# Side-chain swaps in a minibinder against Vibrio YrbL

The surface this binder covers is a short stretch of loop and helix on YrbL, a PhoP regulatory network protein from Vibrio. It offers aromatic and aliphatic side chains, bordered by a serine, a lysine and an arginine.

Target sequence: MIDLSKAKLIGQGSERQCFQHPEKPDRCIKIRYNKKRRVDESIREYRYAKKYLIGKELPVALPLSWVETSKGPGLECELVLDKNGEIADTLLATLNKENSVDLNKLKEAAWAFRDKLLSIPVSVTDMRLQNICIRENRSGGYELILIDGIGFANFIKVGKLFPSYTYRQTAERIDRAFKHILFAQNA

Starting binder, with three helices and 63 residues: MSNLEELKKEFKTTMKKLSKKKRKAVIKAVKKGVKEAKKEGEKLDEGMELLLKLVNIEEAKNQ

Predicted complex (target, then binder):
């Protein structure tokens, strides 16, 4: 049983709290605190990743395993760290800081991120900039990593039967969320 | 817009492979997805509009 009493709370969404793993700094544990929805977001993400994403090199922080904690059962996931070993910022938080990014490098990273997600295609339920982390890679460019919102919608499994639908939907969701990054004029 | 034509081709190929029971399940799943989208107050995307048209045609063939 993992003790979360002193663990760093990284963030909180509408259904889950996210804690840094107390012994594995490149891991996090997502704890469901709000059970109002019928479908457990963590169960959906874990089942989807296990079936469709395992063994593939994708810009997704993968759910890895279920663990018992002092705060109940949790989903252990990959945690995105920057080059200094610090928890990577979300793209939303980064863009809210003045002069924080090289826009040409960000555009390149966004196109690479888009191409990688569409290569499966990865099914996404929540494509928003707060669900994407940004970090510098070793060559000085950026890497974008999706940290939440994978899987088929709980009311539709059409994408499982029709991958072309998933491709179109994921492309449209990325293009909407990244409109001012993907289609920006080069600086 | 060629990916809507790819979706149409994929739908026809997929439905051909399915049993009658599974075809009915697909029709029901698409209609349920449309109902849920309308509940959220969202306009249907073009892919779901196409799928709805295609399942209605498929359903009519089985009557």
């Amino acid at each position: 049983m993992i003790d979360l009493s002193k663990a760093k709370l990284i963030g909180q969404g509408s259904e889950r709290q996210c804690f840094q793993h107390p012994e594995k700094p490149d891991r996090c544990i997502k704890i469901r605190y709000n059970k109002k929805r019928r479908v457990d977001e963590s169960i959906r993400e874990y089942r989807y990743a296990k079936k469709y994403l395992i063994g593939k090199e994708l810009p997704v922080a993968l759910p890895l395993s279920w663990v018992e904690t002092s705060k109940g059962p949790g989903l252990e996931c990959e945690l995105v760290l920057d080059k200094n070993g610090e928890i990577a910022d979300t793209l939303l938080a980064t863009l809210n800081k003045e002069n924080s990014v090289d826009l040409n490098k960000l555009k390149e990273a966004a196109w690479a991120f888009r191409d990688k997600l569409l290569s499966i295609p990865v099914s996404v339920t929540d494509m928003r900039l707060q669900n994407i982390c940004i970090r510098e890679n070793r060559s000085g460019g950026y890497e974008l990593i999706l940290i939440d919102g994978i899987g088929f919608a709980n009311f539709i499994k059409v994408g499982k039967l029709f991958p072309s639908y998933t491709y179109r939907q994921t492309a449209e969701r990325i293009d909407r969320a990244f409109k001012h990054i993907l289609f920006a004029q080069n600086a | 817009m060629s990916n809507l034509e790819e979706l149409k081709k994929e739908f026809k190929t997929t439905m051909k492979k399915l049993s009658k029971k599974k075809r009915k399940a697909v029709i029901k799943a698409v209609k349920k997805g449309v109902k849920e989208a309308k509940k959220e107050g969202e306009k249907l995307d073009e892919g779901m509009e196409l799928l709805l048209k295609l399942v209605n045609i498929e359903e009519a063939k089985n009557q």

All structures and outcomes here are computed, and none has been confirmed by experiment. Each variant is made from and compared with the working design, the best so far. Residues numbered above 150 belong to the target, and all others mentioned belong to the binder.

## G47S, M48Q and E59N

What happens when helix 3 takes three polar, uncharged side chains?

Prediction: The variant ranks lower. S47 gains a hydrogen bond to target R168. M48 lay against I156, V158 and Y165, whereas Q48 meets F155 and hydrogen-bonds to Y165 but leaves the aliphatic pair. Binder D45 loses its bond to Y165, and position 59 stays off the interface. The new bonds may not repay the lost nonpolar contact.

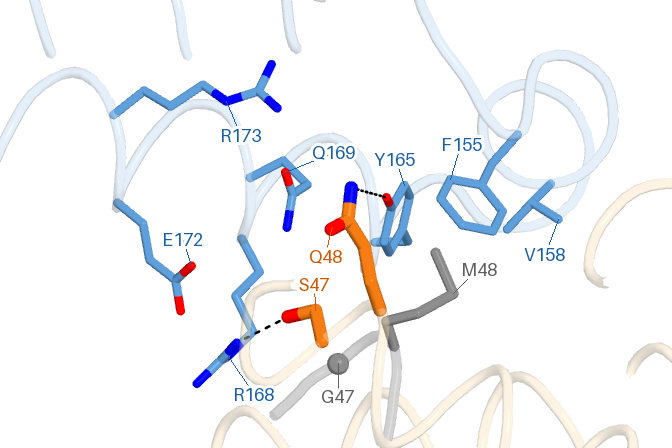
M48Q and G47S near target F155, Y165 and R168, with old side chains gray, new ones orange and target residues blue. Throughout, dashed lines are the polar contacts of just the one model drawn; a bond that most other predictions lack is treated as absent in the text.

## G33F, G47I and M48L

How do hydrophobic swaps in helices 2 and 3 fare?

Prediction: The effect is strongly negative, with no reliable placement of the binder. G33 sat at the edge of target F155 and I156, and G47 beside Y165 and R168. Bulk in place of glycine may crowd these close approaches, though M48L could also contribute.

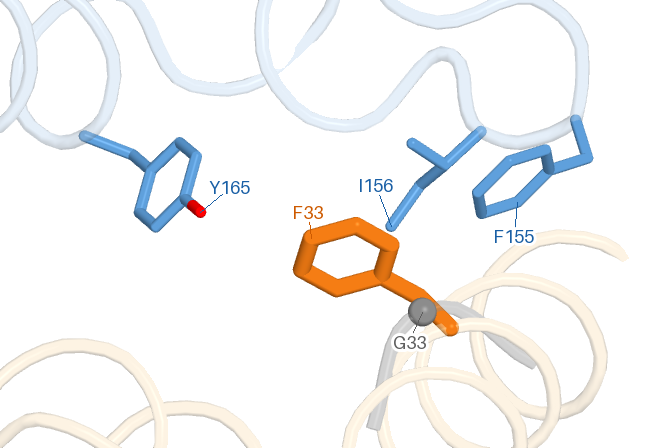
G33F beside target F155, I156 and Y165.

## E10D, E36P and L51E

What follows from changing a contact residue in each helix?

Prediction: Affinity is expected to be far lower, and the binding pose is uncertain. E10 hydrogen-bonded to target S164, E36 rested on F155, and L51 on F162 and Y165. Aspartate shortens the reach, proline can break a helix, and glutamate brings charge to an aromatic patch. Any of these could be responsible.

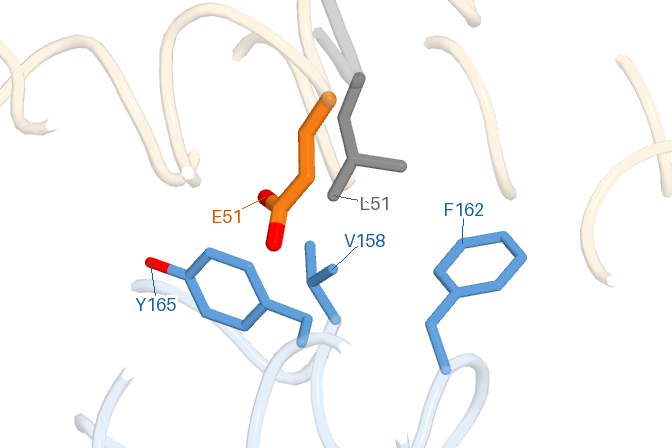
L51E laid onto the earlier design's pose, near target V158, F162 and Y165.

## V30A, K32L and E46M

What if a valine shrinks and two charged residues turn nonpolar?

Prediction: These swaps are expected to hurt. E46 in helix 3 formed a salt bridge with target R168, which methionine only grazes. In helix 2, position 30 remains marginal and position 32 makes no lasting contact. The missing charge pair is a plausible cause, although other contacts also go, including binder V26 with F162.

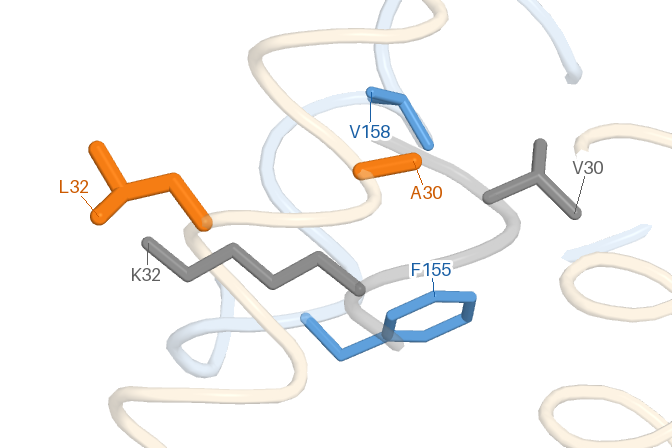
V30A and K32L with target F155 and V158.

## L7R, G47Y and L51M

How does the binder respond to arginine in helix 1, with tyrosine and methionine in helix 3?

Prediction: It ranks far lower and finds no dependable pose. L7 and L51 both touched target Y165, with G47 close by. A charge at 7 or a large ring at 47 might disturb the fit around that tyrosine, and R7 might repel target R168.

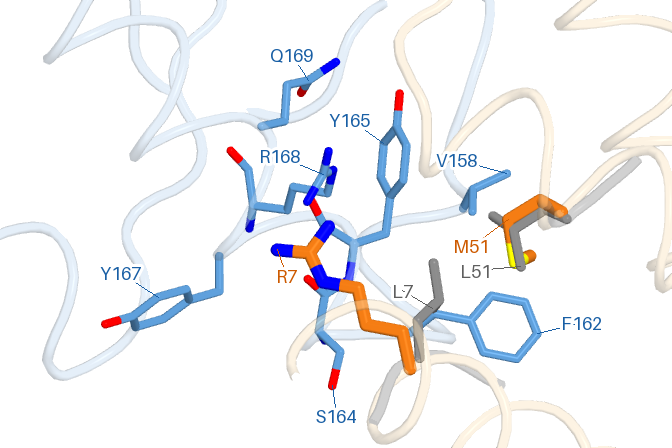
L7R and L51M laid onto the earlier design's pose, near target F162, Y165 and R168.

## M48I

What does isoleucine alone do at this helix 3 position?

Prediction: The effect is negative. I48 keeps target Y165 but loses methionine's contacts with I156 and V158, and binder E36 leaves F155. In this pose, the shorter, branched side chain seems unable to span the patch.

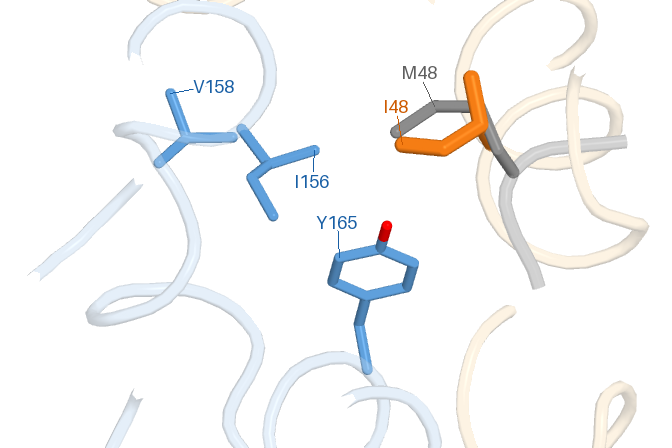
M48I beside target I156, V158 and Y165.

## L7E, T14W and M48A

What comes of adding an acid and a large ring to helix 1 while trimming position 48?

Prediction: Modelled affinity is much lower, with no trustworthy pose to inspect. L7 met target S164 and Y165, T14 met F162, and M48 reached I156, V158 and Y165. Glutamate and alanine probably give up nonpolar contact, while tryptophan may crowd F162.

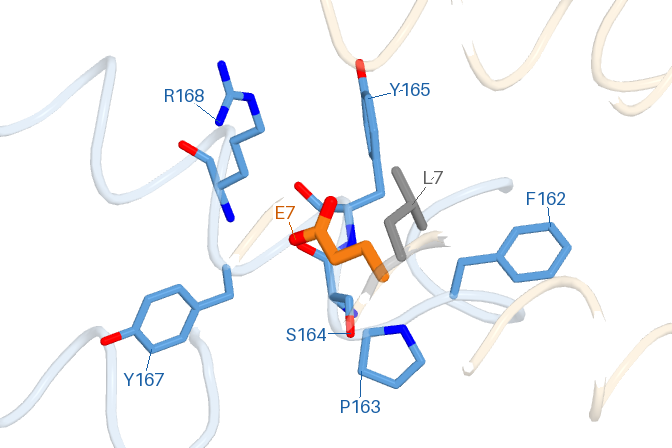
L7E laid onto the earlier design's pose, near target S164, Y165 and R168.

## L7I

Does exchanging leucine for its isomer in helix 1 matter?

Prediction: The swap is expected to help, and it enters the working design. I7 retains target S164 and Y165 and also reaches R168, while binder E10 adds contact with P163. Moving the branch point appears to improve the fit while keeping the site nonpolar, even though binder E46 now lies near the like-charged E172.

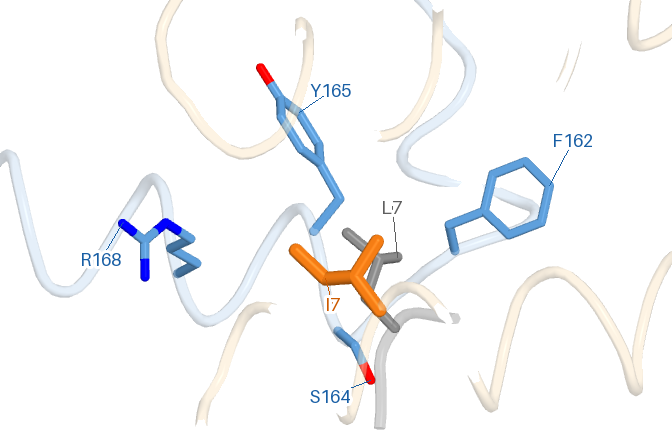
L7I among target S164, Y165 and R168.

## N3D, E6I and K8E

What happens when charges are rearranged at the start of helix 1?

Prediction: The variant ranks higher, and all three swaps carry forward. D3 rests against target R168 as asparagine did, position 6 still only brushes S164, and position 8 stays clear. The close approach of binder E46 to E172 disappears. A more negative helix end may suit the positive R168, but no single swap can take the credit.

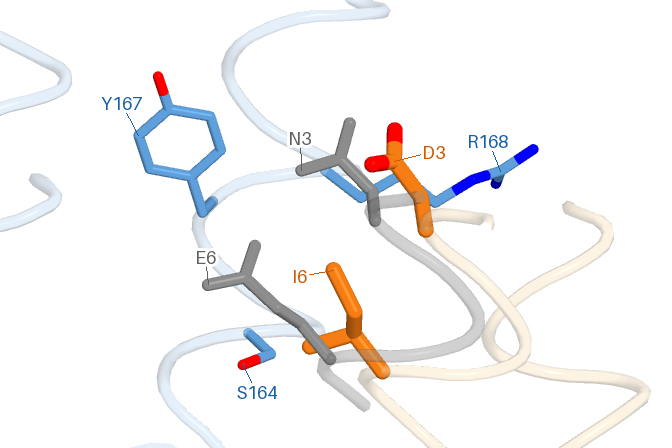
N3D and E6I near target S164, Y167 and R168.

## T14I

How does replacing a hydroxyl-bearing side chain in helix 1 with a nonpolar one fare?

Prediction: The ranking is essentially unchanged, so T14 stays. Threonine touches target L161 and F162 in the working design, while isoleucine keeps only F162. Elsewhere, binder V26 picks up L161, E36 meets F155 and D45 meets Y165, but E10 loses P163. The gains and losses may cancel.

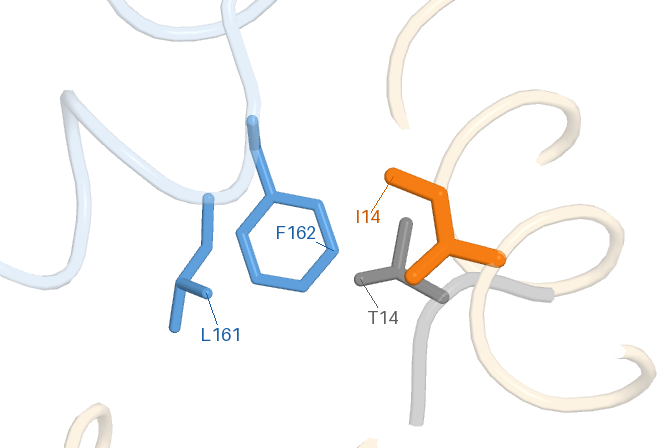
T14I beside target L161 and F162.

## F11Y, A29F and M48I

What results from tyrosine in helix 1, phenylalanine in helix 2 and isoleucine in helix 3?

Prediction: The effect is positive, and this becomes the working design. Y11 keeps the contact with target F162. A29 hardly reached the target, but F29 lies against K157 and L161. The pose shifts, binder A37 meets I156, and I48 covers I156, V158 and Y165, where M48 had most recently touched F155 and Y165.

M48I alone hurt in the starting design, so its value seems to depend on its neighbours and the pose. The share of each swap is unknown.

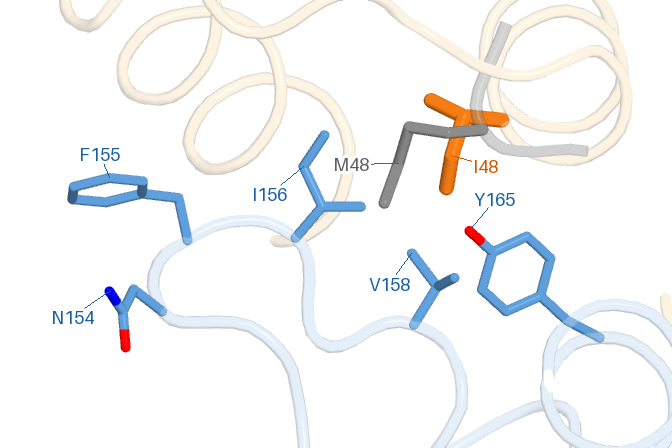
M48I among target F155, I156, V158 and Y165.

## I48L

Does the position of the branch matter at residue 48?

Prediction: Computed affinity is lower with leucine. L48 holds target V158 and Y165 but loses I156, and binder A37 moves from I156 to F155. Isoleucine's shape apparently keeps I156 engaged in this pose, which similar hydrophobicity does not guarantee.

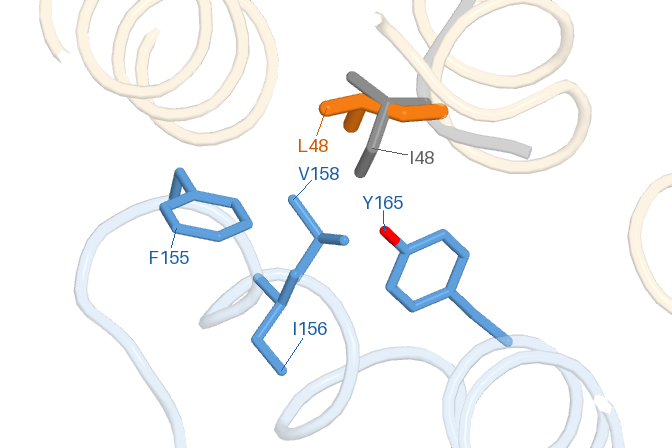
I48L beside target I156, V158 and Y165.

## A37G

What does removing a methyl group from helix 2 do?

Prediction: It is expected to hurt. Alanine sat against target I156, whereas glycine only skims F155. Binder V34 takes up contact with I156 and E42 hydrogen-bonds to N154, without making up the difference. The methyl probably fills useful space, and glycine may also loosen the helix.

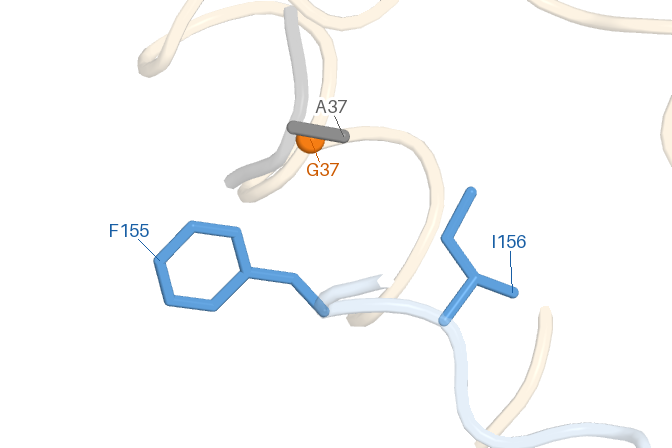
A37G near target F155 and I156.

## L4K, E36N and D45P

How do lysine in helix 1, asparagine in helix 2 and proline in a loop work together?

Prediction: They rank far lower, leaving the pose unresolved. L4 lay along target R168, E36 touched F155, and D45 hydrogen-bonded to Y165. Lysine may repel the arginine, while proline removes a polar side chain and restricts the backbone before helix 3. The effects cannot be separated.

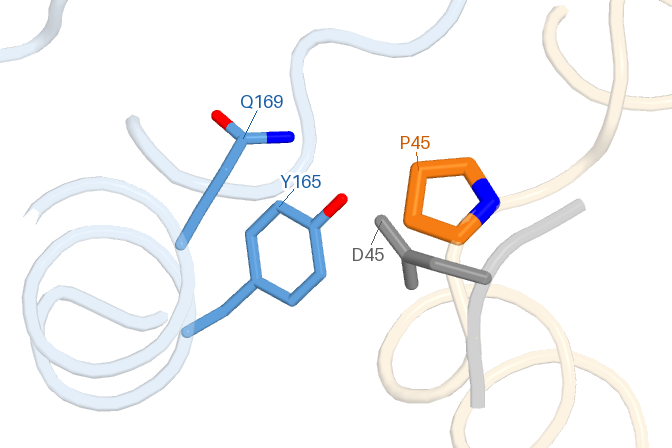
D45P laid onto the earlier design's pose, near target Y165 and Q169.

## E10N

What if this helix 1 glutamate becomes a shorter, neutral amide?

Prediction: The effect is strongly negative, and this swap alone leaves the binder without a reliable pose. E10 rested against target F162 and hydrogen-bonded to both the backbone and side chain of S164. Asparagine probably lacks the reach or charge to maintain that anchor. The earlier variant containing E10D fits a need for reach, though it carried other swaps.

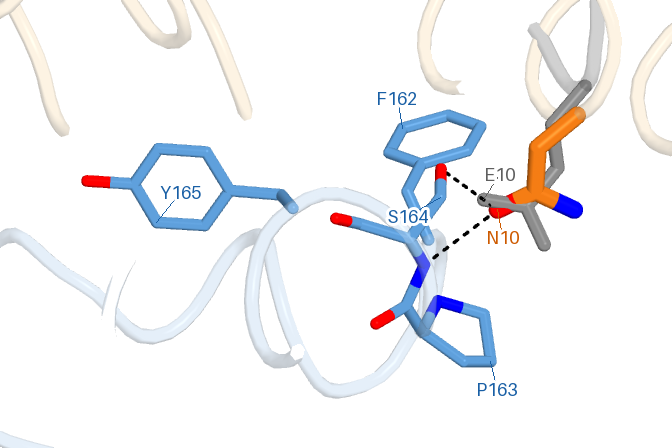
E10N near target F162, P163 and S164.

## Y11F, E40Q and I48L

What follows from dropping a hydroxyl, neutralizing an acid and placing leucine at 48?

Prediction: The variant ranks lower. F11 still meets target F162, and Q40 in helix 2 still meets F155. L48 keeps V158 but loses I156 and Y165. Since I48L also hurts alone, it is the likeliest cause.

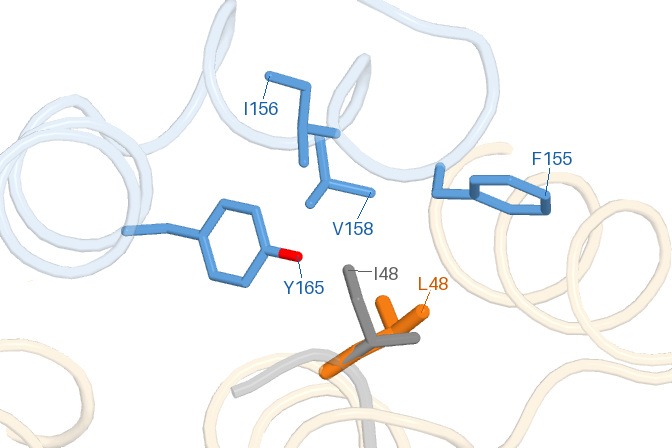
I48L with target F155, I156, V158 and Y165.

## D3R, E42N and L51A

What do a charge reversal in helix 1, an amide in the loop and an alanine in helix 3 bring?

Prediction: Expected affinity is far lower, and no clear pose emerges. D3 touched target R168, E42 touched F155, and L51 nestled among V158, F162 and Y165. Arginine may repel R168, and alanine likely leaves a hydrophobic gap, but neither swap is tested alone.

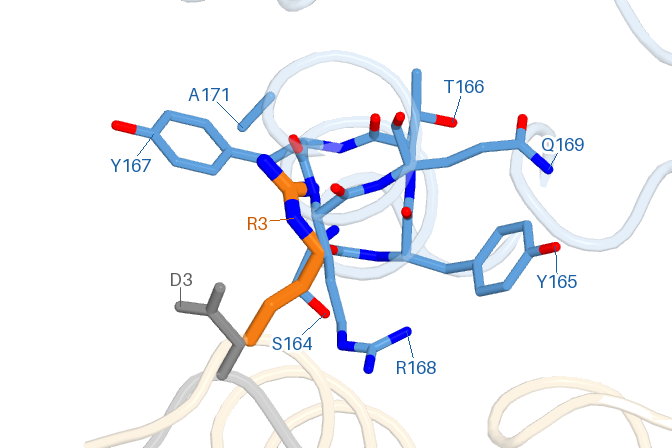
D3R laid onto the earlier design's pose, near target S164, Y167 and R168.

## The design with N3D, E6I, L7I, K8E, F11Y, A29F and M48I

The best design overall carries these seven swaps. It ranks far higher than the start, and its interface is predicted with confidence.

Final sequence: MSDLEIIEKEYKTTMKKLSKKKRKAVIKFVKKGVKEAKKEGEKLDEGIELLLKLVNIEEAKNQ

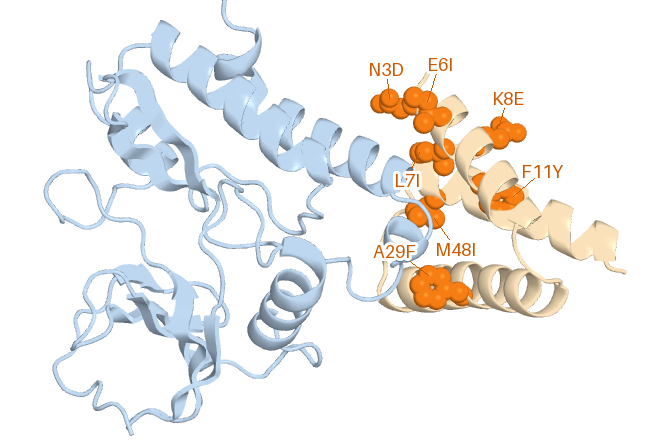
The final complex, with the target pale blue, the binder pale orange and side chains that differ from the start as orange spheres.

## What this target wants from a binder

The predictions favor close nonpolar cover of target I156, V158, F162 and Y165. Binder I48 and L51 supply much of it, with I7 against Y165 and an aromatic ring at 11 against F162. Shape matters: isoleucine outranks leucine at 7 and, in the final pose, at 48. Alanine is preferred to glycine at 37, and F29 extends the interface to K157 and L161, although its benefit is not isolated.

Among polar positions, the predictions most clearly favor glutamate at 10, bonded to target S164. The best design also keeps D45 bonded to Y165 and the acids D3 and E46 beside R168.

The clearest swap to avoid is E10N. Evidence from combined swaps also argues, less firmly, against positive charge near target R168, charge at binder positions 7 or 51, alanine at 48 or 51, bulk at G33 or G47, and proline at 36 or 45.